Interviewer: The target is a DUF4240 domain-containing protein from Bacteroidota. Its site combines charged helical surfaces with the loop that ends the chain.

Target: MNSNELKSFWSVIEQSQNNVNRLQTILENYTKEELIKFQEIFVELSAELKDEPYIDYMEDSEDGIEDIANWIVSKGEIFYNNILNNPEKTPYSVENLTDEILYGIADDVCFEKYGITTGIW

Starting antibody Fv: VH: QVQLVQSGAEVKKPGASVKVSCKASGYDFKSAAMHWVRQAPGQGLEWMGYIRIHDAKTKYAQNFQDRVTMTRDTSISTAYMELSRLRSDDTAVYYCARYVTAYEEYTDAYWGQGTTVTVSS VL: DIVMSQSPSSLSASVGDRVTITCKSSQSVYKSLSGKELLAWYQQKPGKSPKLLIYWADKLASGVPDRFSGSGSGTDFTLTISSLQPEDFATYYCQQGADGYTFGQGTKLEIK

This is the structural model for those sequences.
């Protein structure tokens, strides 16, 4: 990804205000290729958090680690960078916050518009 | 060359379950949905449901909601349909299919060869 | 689920005849996000898997003869065969893809 694509990604996350329905509405205007790029960036950012030192602060379950990483991306650029710079602030669990997770909204929109998902995970 | 290859014929007793497999090749399996359709002898085509391969989300036809389970294994590009509490009127040919979508590059339809399931005492 | 009603249920015709089969849905099959009428027509011969003829209501599938055509929008759709050939005697199904993927009950086309 390039810096312009990353800036655009974070702008969309910010516009969603951590709300699934708002993100869905924004992404409904995207082409399949734009939805794929959005999901690629999301997954790449989430993957940075699924490694040491961040996983050392998380609950010891694969599903939990996935949800925490995706939740951190969903919180926006400032929050994400704060975690990158302060790994000890990584939450242990987000079980009561899963409604805030924006992972997979690009797939839902892609499926509704085009009958296929992005294929990115 | 897209192929959907299904498991072989099955003979079952009422009350049993059947699980039919469908191995896909020649297209992006993860981004598509796999559909299941049955056809009783001398009867029309009956849509049973789909599974989104990417995330395993399903939609079942009303008549099958209580008895059908669709799953997949992405490591071997295979989808499964399981029908429980079989009755004699479940005797049919069962097809897997990848349908035409709204996406212009996916305007073809592909069907498995069919799996005959016979339910008799 | 969207209910699809086909008419007629069976039809006898001769080689060279013009044949029309209709399909009516209980709800619109137009998807505004995609701009498509999600309506397809299939041909099925005994012992064979269905074959796609028409997609998006009026687009001819690859390899399908141009004597086949589709028309309609919203809830009312028509498949036309302009000059029947011996290989066209089969069962025909419409299918919607707007909400679920339900089929019409089929139209059996037989030689007169």
């Amino acid at each position: 990804m390039n810096s312009n694509e990353l800036k655009s990604f974070w702008s969309v996350i910010e516009q969603s205000q951590n709300n699934v329905n708002r993100l869905q509405t924004i992404l409904e205007n995207y082409t399949k290729e734009e939805l794929i790029k959005f999901q690629e960036i999301f997954v790449e950012l989430s993957a940075e958090l699924k490694d040491e030192p961040y996983i050392d602060y998380m609950e010891d379950s694969e599903d939990g680690i996935e949800d925490i990483a995706n939740w951190i991306v969903s919180k926006g650029e400032i929050f994400y960078n704060n975690i990158l710079n302060n790994p000890e602030k990584t939450p242990y669990s987000v079980e009561n916050l899963t409604d805030e997770i924006l992972y997979g909204i690009a797939d839902d929109v892609c499926f509704e518009k085009y009958g296929i998902t992005t294929g990115i995970w | 060359q897209v192929q959907l290859v299904q498991s072989g014929a099955e003979v079952k007793k009422p009350g049993a379950s059947v699980k039919v497999s469908c191995k896909a090749s020649g297209y992006d399996f993860k981004s598509a949905a796999m559909h299941w359709v049955r056809q009783a002898p001398g009867q029309g085509l009956e849509w049973m449901g789909y599974i989104r391969i990417h995330d395993a989300k399903t939609k079942y036809a009303q008549n099958f909601q209580d008895r059908v389970t669709m799953t997949r294994d992405t490591s071997i590009s295979t989808a499964y349909m399981e029908l429980s509490r079989l009755r004699s009127d479940d005797t049919a040919v069962y097809y897997c299919a990848r349908y035409v979508t709204a996406y212009e590059e996916y305007t073809d339809a592909y069907w498995g060869q069919g799996t005959t399931v016979t339910v008799s005492s | 689920d969207i209910v699809m009603s086909q008419s007629p249920s069976s039809l006898s015709a001769s080689v060279g005849d013009r044949v029309t089969i209709t399909c009516k849905s209980s709800q619109s099959v137009y998807k505004s996000l995609s701009g498509k009428e999600l309506l397809a027509w299939y041909q099925q011969k005994p012992g064979k898997s269905p074959k796609l003829l028409i997609y998006w209501a009026d687009k001819l599938a690859s390899g399908v003869p141009d004597r086949f055509s589709g028309s309609g929008s919203g809830t009312d759709f028509t498949l036309t065969i302009s000059s029947l050939q011996p290989e066209d005697f089969a069962t025909y199904y419409c299918q919607q893809g707007a909400d679920g993927y339900t089929f019409g009950q089929g139209t059996k086309l037989e030689i007169k």

How does the antibody sit on it?

Designer: Every structure here, like every gain, loss or lack of change, is a computational estimate rather than a measurement. Numbering runs sequentially along each chain, with H: and L: marking the antibody's heavy and light chains and target residues unprefixed. CDR-H2 faces D107, D108 and F111, CDR-H3 and CDR-H1 follow the stretch from Y114 to W121, and CDR-L1 reaches E28, E112 and K113.

Interviewer: What does L:K31->D do?

Designer: It is predicted to impair binding severely. This CDR-L1 lysine forms a salt bridge with E112, and aspartate would set one negative charge against another. Repulsion is a likely cause, though the mutant's placement is too uncertain for its contacts to be read. The start remains the incumbent, the best design so far.

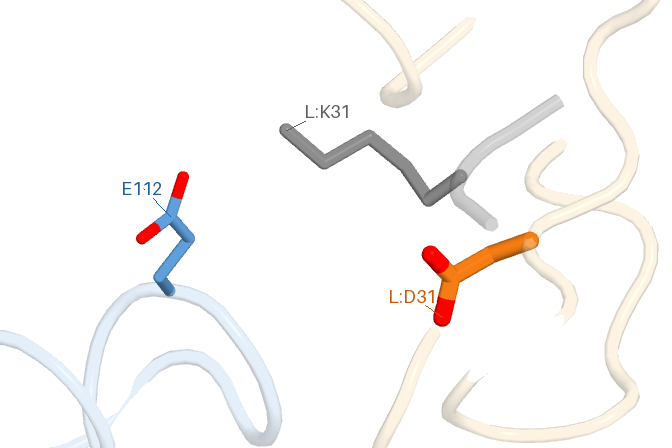
L:K31->D beside target E112, with the old side chain gray, the new one orange and the target blue. Dashes in these pictures mark polar contacts in a single prediction; the text follows the consensus of the predictions, so the two can differ.

Interviewer: And H:A32->F, in CDR-H1?

Designer: That is predicted to be neutral. Alanine only grazes I116, whereas phenylalanine rests against it, but H:T101 loses its hydrogen bond to the Y114 backbone. The two changes may offset each other, and the mutation is not kept.

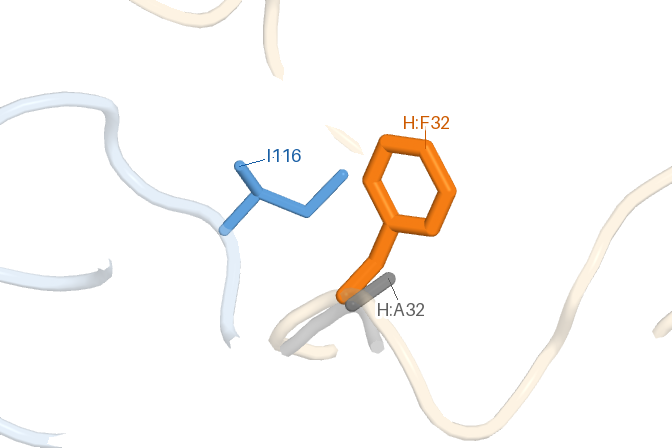
H:A32->F with target I116.

Interviewer: What about L:L33->I?

Designer: It is expected to make little difference, so leucine stays. In CDR-L1, leucine lies against E28 and K113, and isoleucine keeps both while adding E112. The two side chains are equal in size, and either seems to fit.

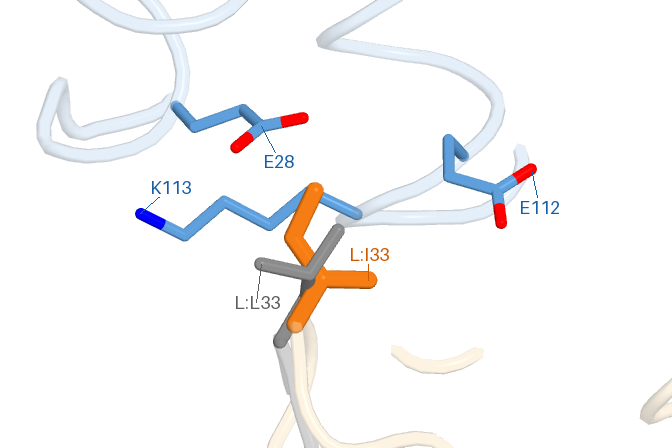
L:L33->I with target E28, E112 and K113.

Interviewer: How does H:R52->K fare?

Designer: It is predicted to diminish binding. Like the CDR-H2 arginine, lysine pairs with D108 and contacts F111, so those contacts don't explain the drop. Elsewhere, H:S31 loses one hydrogen bond to T117. Arginine's broad, flat charged group may suit this spot better than charge alone.

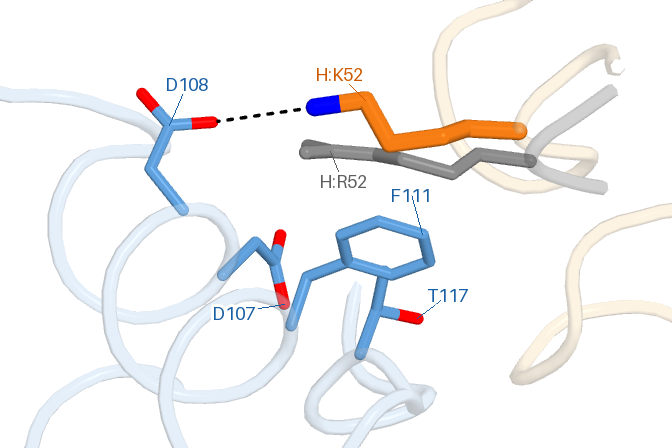
H:R52->K with target D107, D108, F111 and T117.

Interviewer: What happens with H:S31->I + H:A102->Q?

Designer: The pair is predicted to improve binding, and this design becomes the incumbent. In CDR-H1, isoleucine gives up one of serine's hydrogen bonds to T117, keeps the one between backbones, and adds a hydrophobic contact with I116. In CDR-H3, glutamine sits against Y114 as alanine does, and their backbones now share a hydrogen bond. Either mutation could carry the gain, since they arrive together.

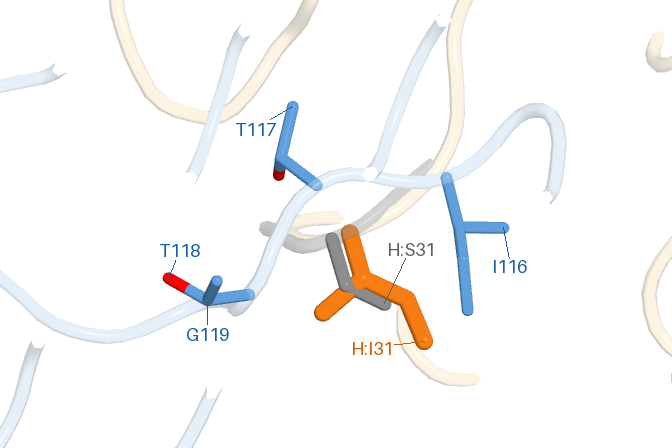
H:S31->I with target I116, T117, T118 and G119.

Interviewer: From there, what about H:Q102->L + H:Y103->V?

Designer: Together they are expected to hurt. Leucine retains glutamine's Y114 contacts and adds K113. The tyrosine spans K32, Y114 and I116, hydrogen bonding to K32 and the Y114 backbone, while valine merely touches Y114. H:T101 also loses its bond to Y114. A new salt bridge from H:E105 to K32 and contact between H:T101 and I116 apparently fail to compensate, though neither mutation can be blamed alone.

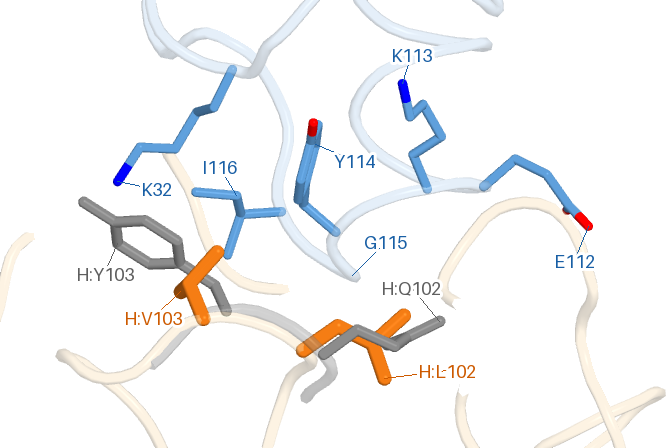
H:Q102->L + H:Y103->V with target K32 and E112 through I116.

Interviewer: And H:R52->H?

Designer: This one is predicted to destabilize the complex. In the incumbent, arginine bridges to D108 and touches F111 and T117, but histidine keeps only F111. H:Y50 also leaves F111, and H:H54 loses its bond to the I120 backbone. A shorter, mostly uncharged side chain is probably a poor partner for D108.

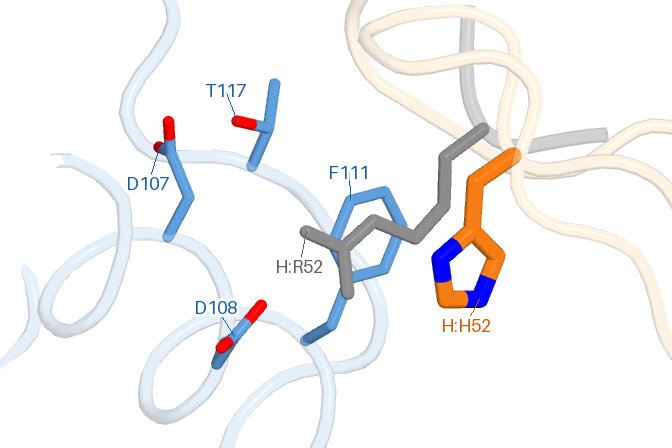
H:R52->H beside target D107, D108, F111 and T117.

Interviewer: What comes of H:I31->F + H:Q102->H?

Designer: The combination is predicted to be deleterious. Phenylalanine preserves the I116 contact and the T117 backbone bond while extending to T118 and G119. Histidine lies along K113, Y114 and G115, bonding to the backbone of G115 in place of Y114. Touching more residues is evidently not enough. The lost Y114 bond may matter, but the two effects can't be separated.

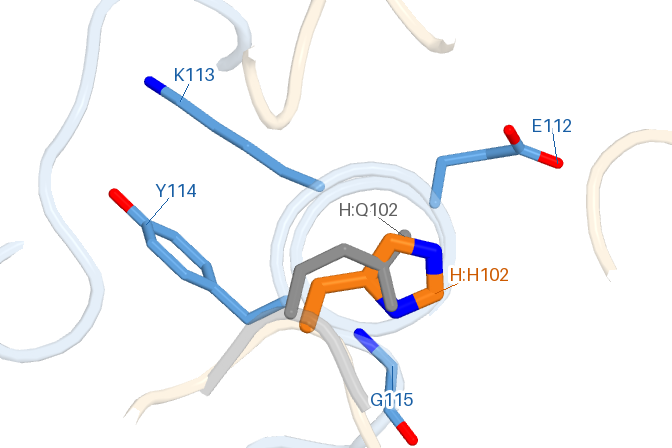
H:Q102->H with target E112, K113, Y114 and G115.

Interviewer: How about L:L33->F?

Designer: Binding is predicted to diminish sharply. Phenylalanine still meets E28 but exchanges K113 for E112. Since isoleucine also reaches E112 and is tolerated, the likelier problems are the ring's bulk and the missing contact with K113.

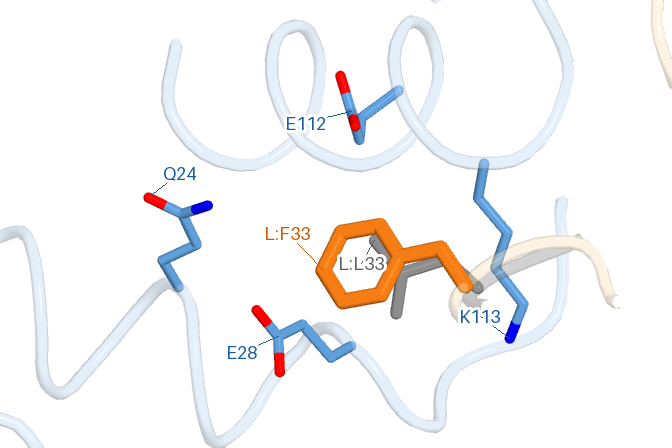
L:L33->F with target Q24, E28, E112 and K113.

Interviewer: What does H:R52->T do?

Designer: It is predicted to impair binding. Threonine holds on to F111 but loses the D108 salt bridge and T117, and H:I31 slips off I116. With lysine and histidine also falling short, this position appears to need arginine's charge, reach and shape together.

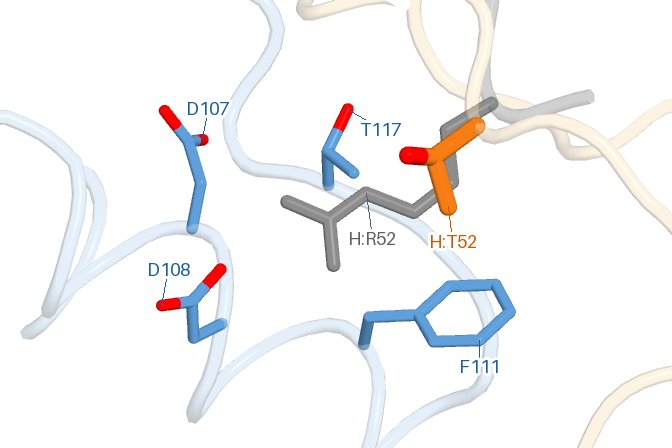
H:R52->T near target D107, D108, F111 and T117.

Interviewer: And H:I31->Y + H:H54->Y?

Designer: That design is predicted to destabilize the complex greatly. H:Y31 keeps the T117 backbone bond but leaves I116 for T118 and G119. In CDR-H2, H:Y54 covers the same residues as histidine and still bonds to the I120 backbone, yet loses the hydrogen bond to D107. Either loss could contribute, as could fitting two larger side chains beside one target loop.

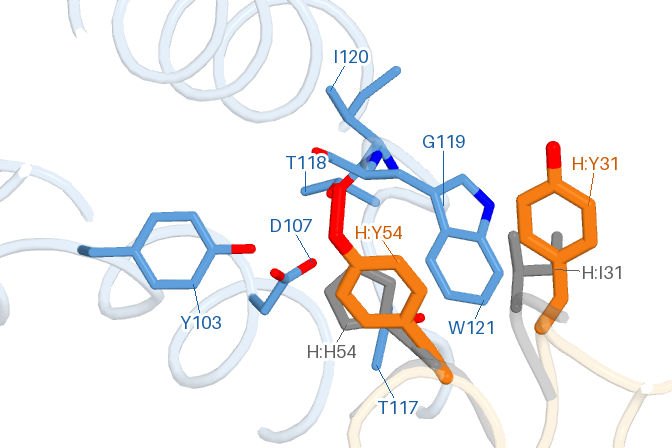
H:I31->Y + H:H54->Y with target Y103, D107 and T117 through W121.

Interviewer: What about H:A109->D?

Designer: It is expected to hurt. Neither residue makes lasting contact with the target, but H:T101 and H:Y103 both lose their bonds to the Y114 backbone. The effect looks indirect, perhaps because a charge at the base of CDR-H3 shifts the loop.

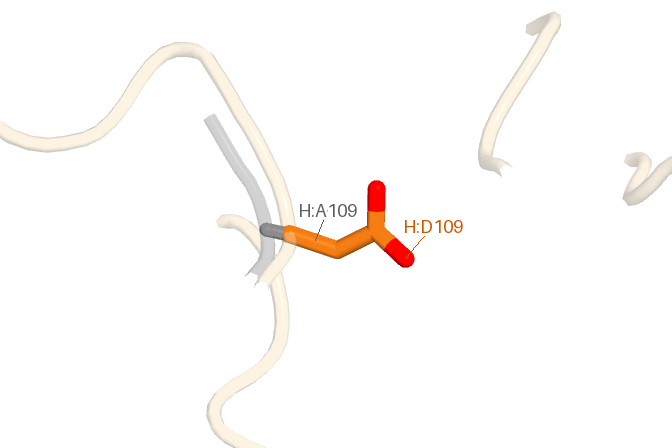
H:A109->D, with no target residue near enough to draw.

Interviewer: How does H:I31->E turn out?

Designer: It is predicted to be strongly deleterious. Glutamate keeps both the I116 contact and the T117 backbone bond, but H:T101 and H:Q102 lose their bonds to Y114. A plausible reading is that a charge against hydrophobic I116 is costly and disturbs the neighboring CDR-H3.

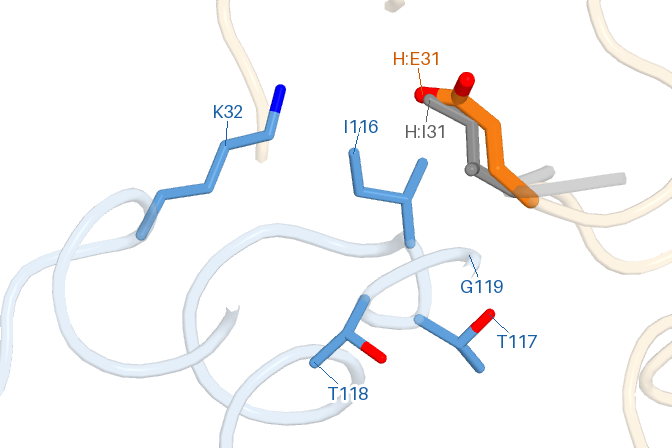
H:I31->E with target K32 and I116 through G119.

Interviewer: And H:Y103->D?

Designer: This is predicted to boost binding, and it joins H:I31 and H:Q102 in a new incumbent. Aspartate replaces tyrosine's hydrogen bond to K32 with a salt bridge. It gives up packing against Y114 but retains the backbone bond there, and still touches K32 and I116. H:E105 also pairs with K32 and H:T101 reaches I116, while H:R52 leaves T117. Those two gains appear in the valine design too, so aspartate's own charge and preserved backbone bond seem the better explanation.

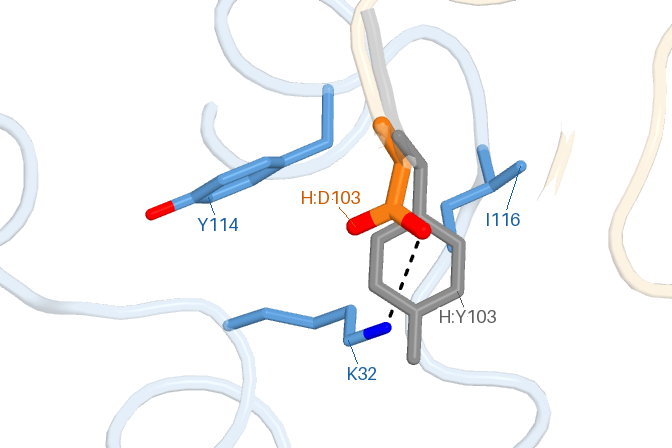
H:Y103->D with target K32, Y114 and I116.

Interviewer: What does H:A32->F do on this incumbent?

Designer: Here it is predicted to be beneficial, and it is kept. Alanine has no stable target contact, while phenylalanine settles against I116. H:T101 gives up I116, and L:L33 gains E112. Unlike in the earlier design with this mutation, H:T101 keeps its bond to Y114, which may be why the added hydrophobic contact now pays off.

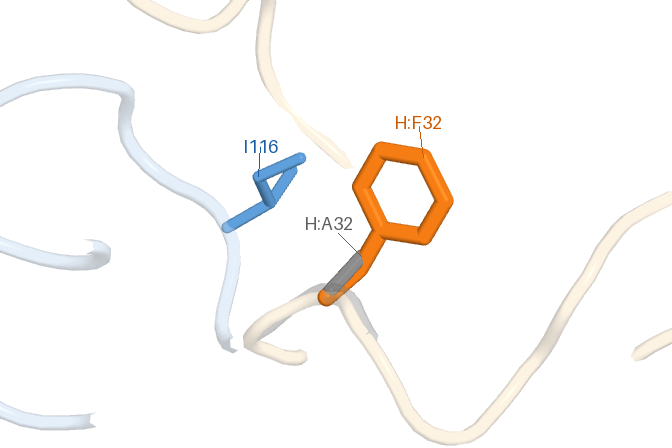
H:A32->F beside target I116.

Interviewer: Which design is best overall?

Designer: The one carrying H:S31->I + H:A32->F + H:A102->Q + H:Y103->D. These are predicted to improve binding greatly over the start, and the interface is modelled with confidence.

Its sequence: VH: QVQLVQSGAEVKKPGASVKVSCKASGYDFKIFAMHWVRQAPGQGLEWMGYIRIHDAKTKYAQNFQDRVTMTRDTSISTAYMELSRLRSDDTAVYYCARYVTQDEEYTDAYWGQGTTVTVSS VL: DIVMSQSPSSLSASVGDRVTITCKSSQSVYKSLSGKELLAWYQQKPGKSPKLLIYWADKLASGVPDRFSGSGSGTDFTLTISSLQPEDFATYYCQQGADGYTFGQGTKLEIK

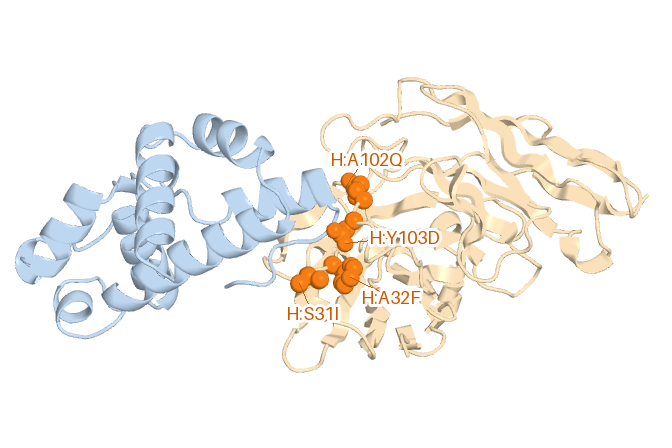
The whole final complex, with the target pale blue, the antibody pale orange and side chains that differ from the start as orange spheres.

Interviewer: So what does this target want from a binder?

Designer: The predictions favor hydrophobic cover for I116, supplied by H:I31, H:F32 and H:Y106, and for F111, supplied by H:A33 and H:Y50. They also favor hydrogen bonds to the target's backbone, from H:I31 to T117 and from H:T101, H:Q102 and H:D103 to Y114. Around these sit matched charges: H:D103 and H:E105 facing K32, L:K31 facing E112, and H:K57 and specifically arginine at H:52 facing D108. Histidine at H:54 is worth keeping for its bond to D107, though the evidence comes only from a double mutation. L:33 suits a medium aliphatic side chain.

They disfavor acids at L:31, H:31 and H:109, and phenylalanine at L:33. Aromatics at H:31 are suspect, although seen only in pairs. A new contact looks most useful when it leaves the backbone bonds to Y114 intact.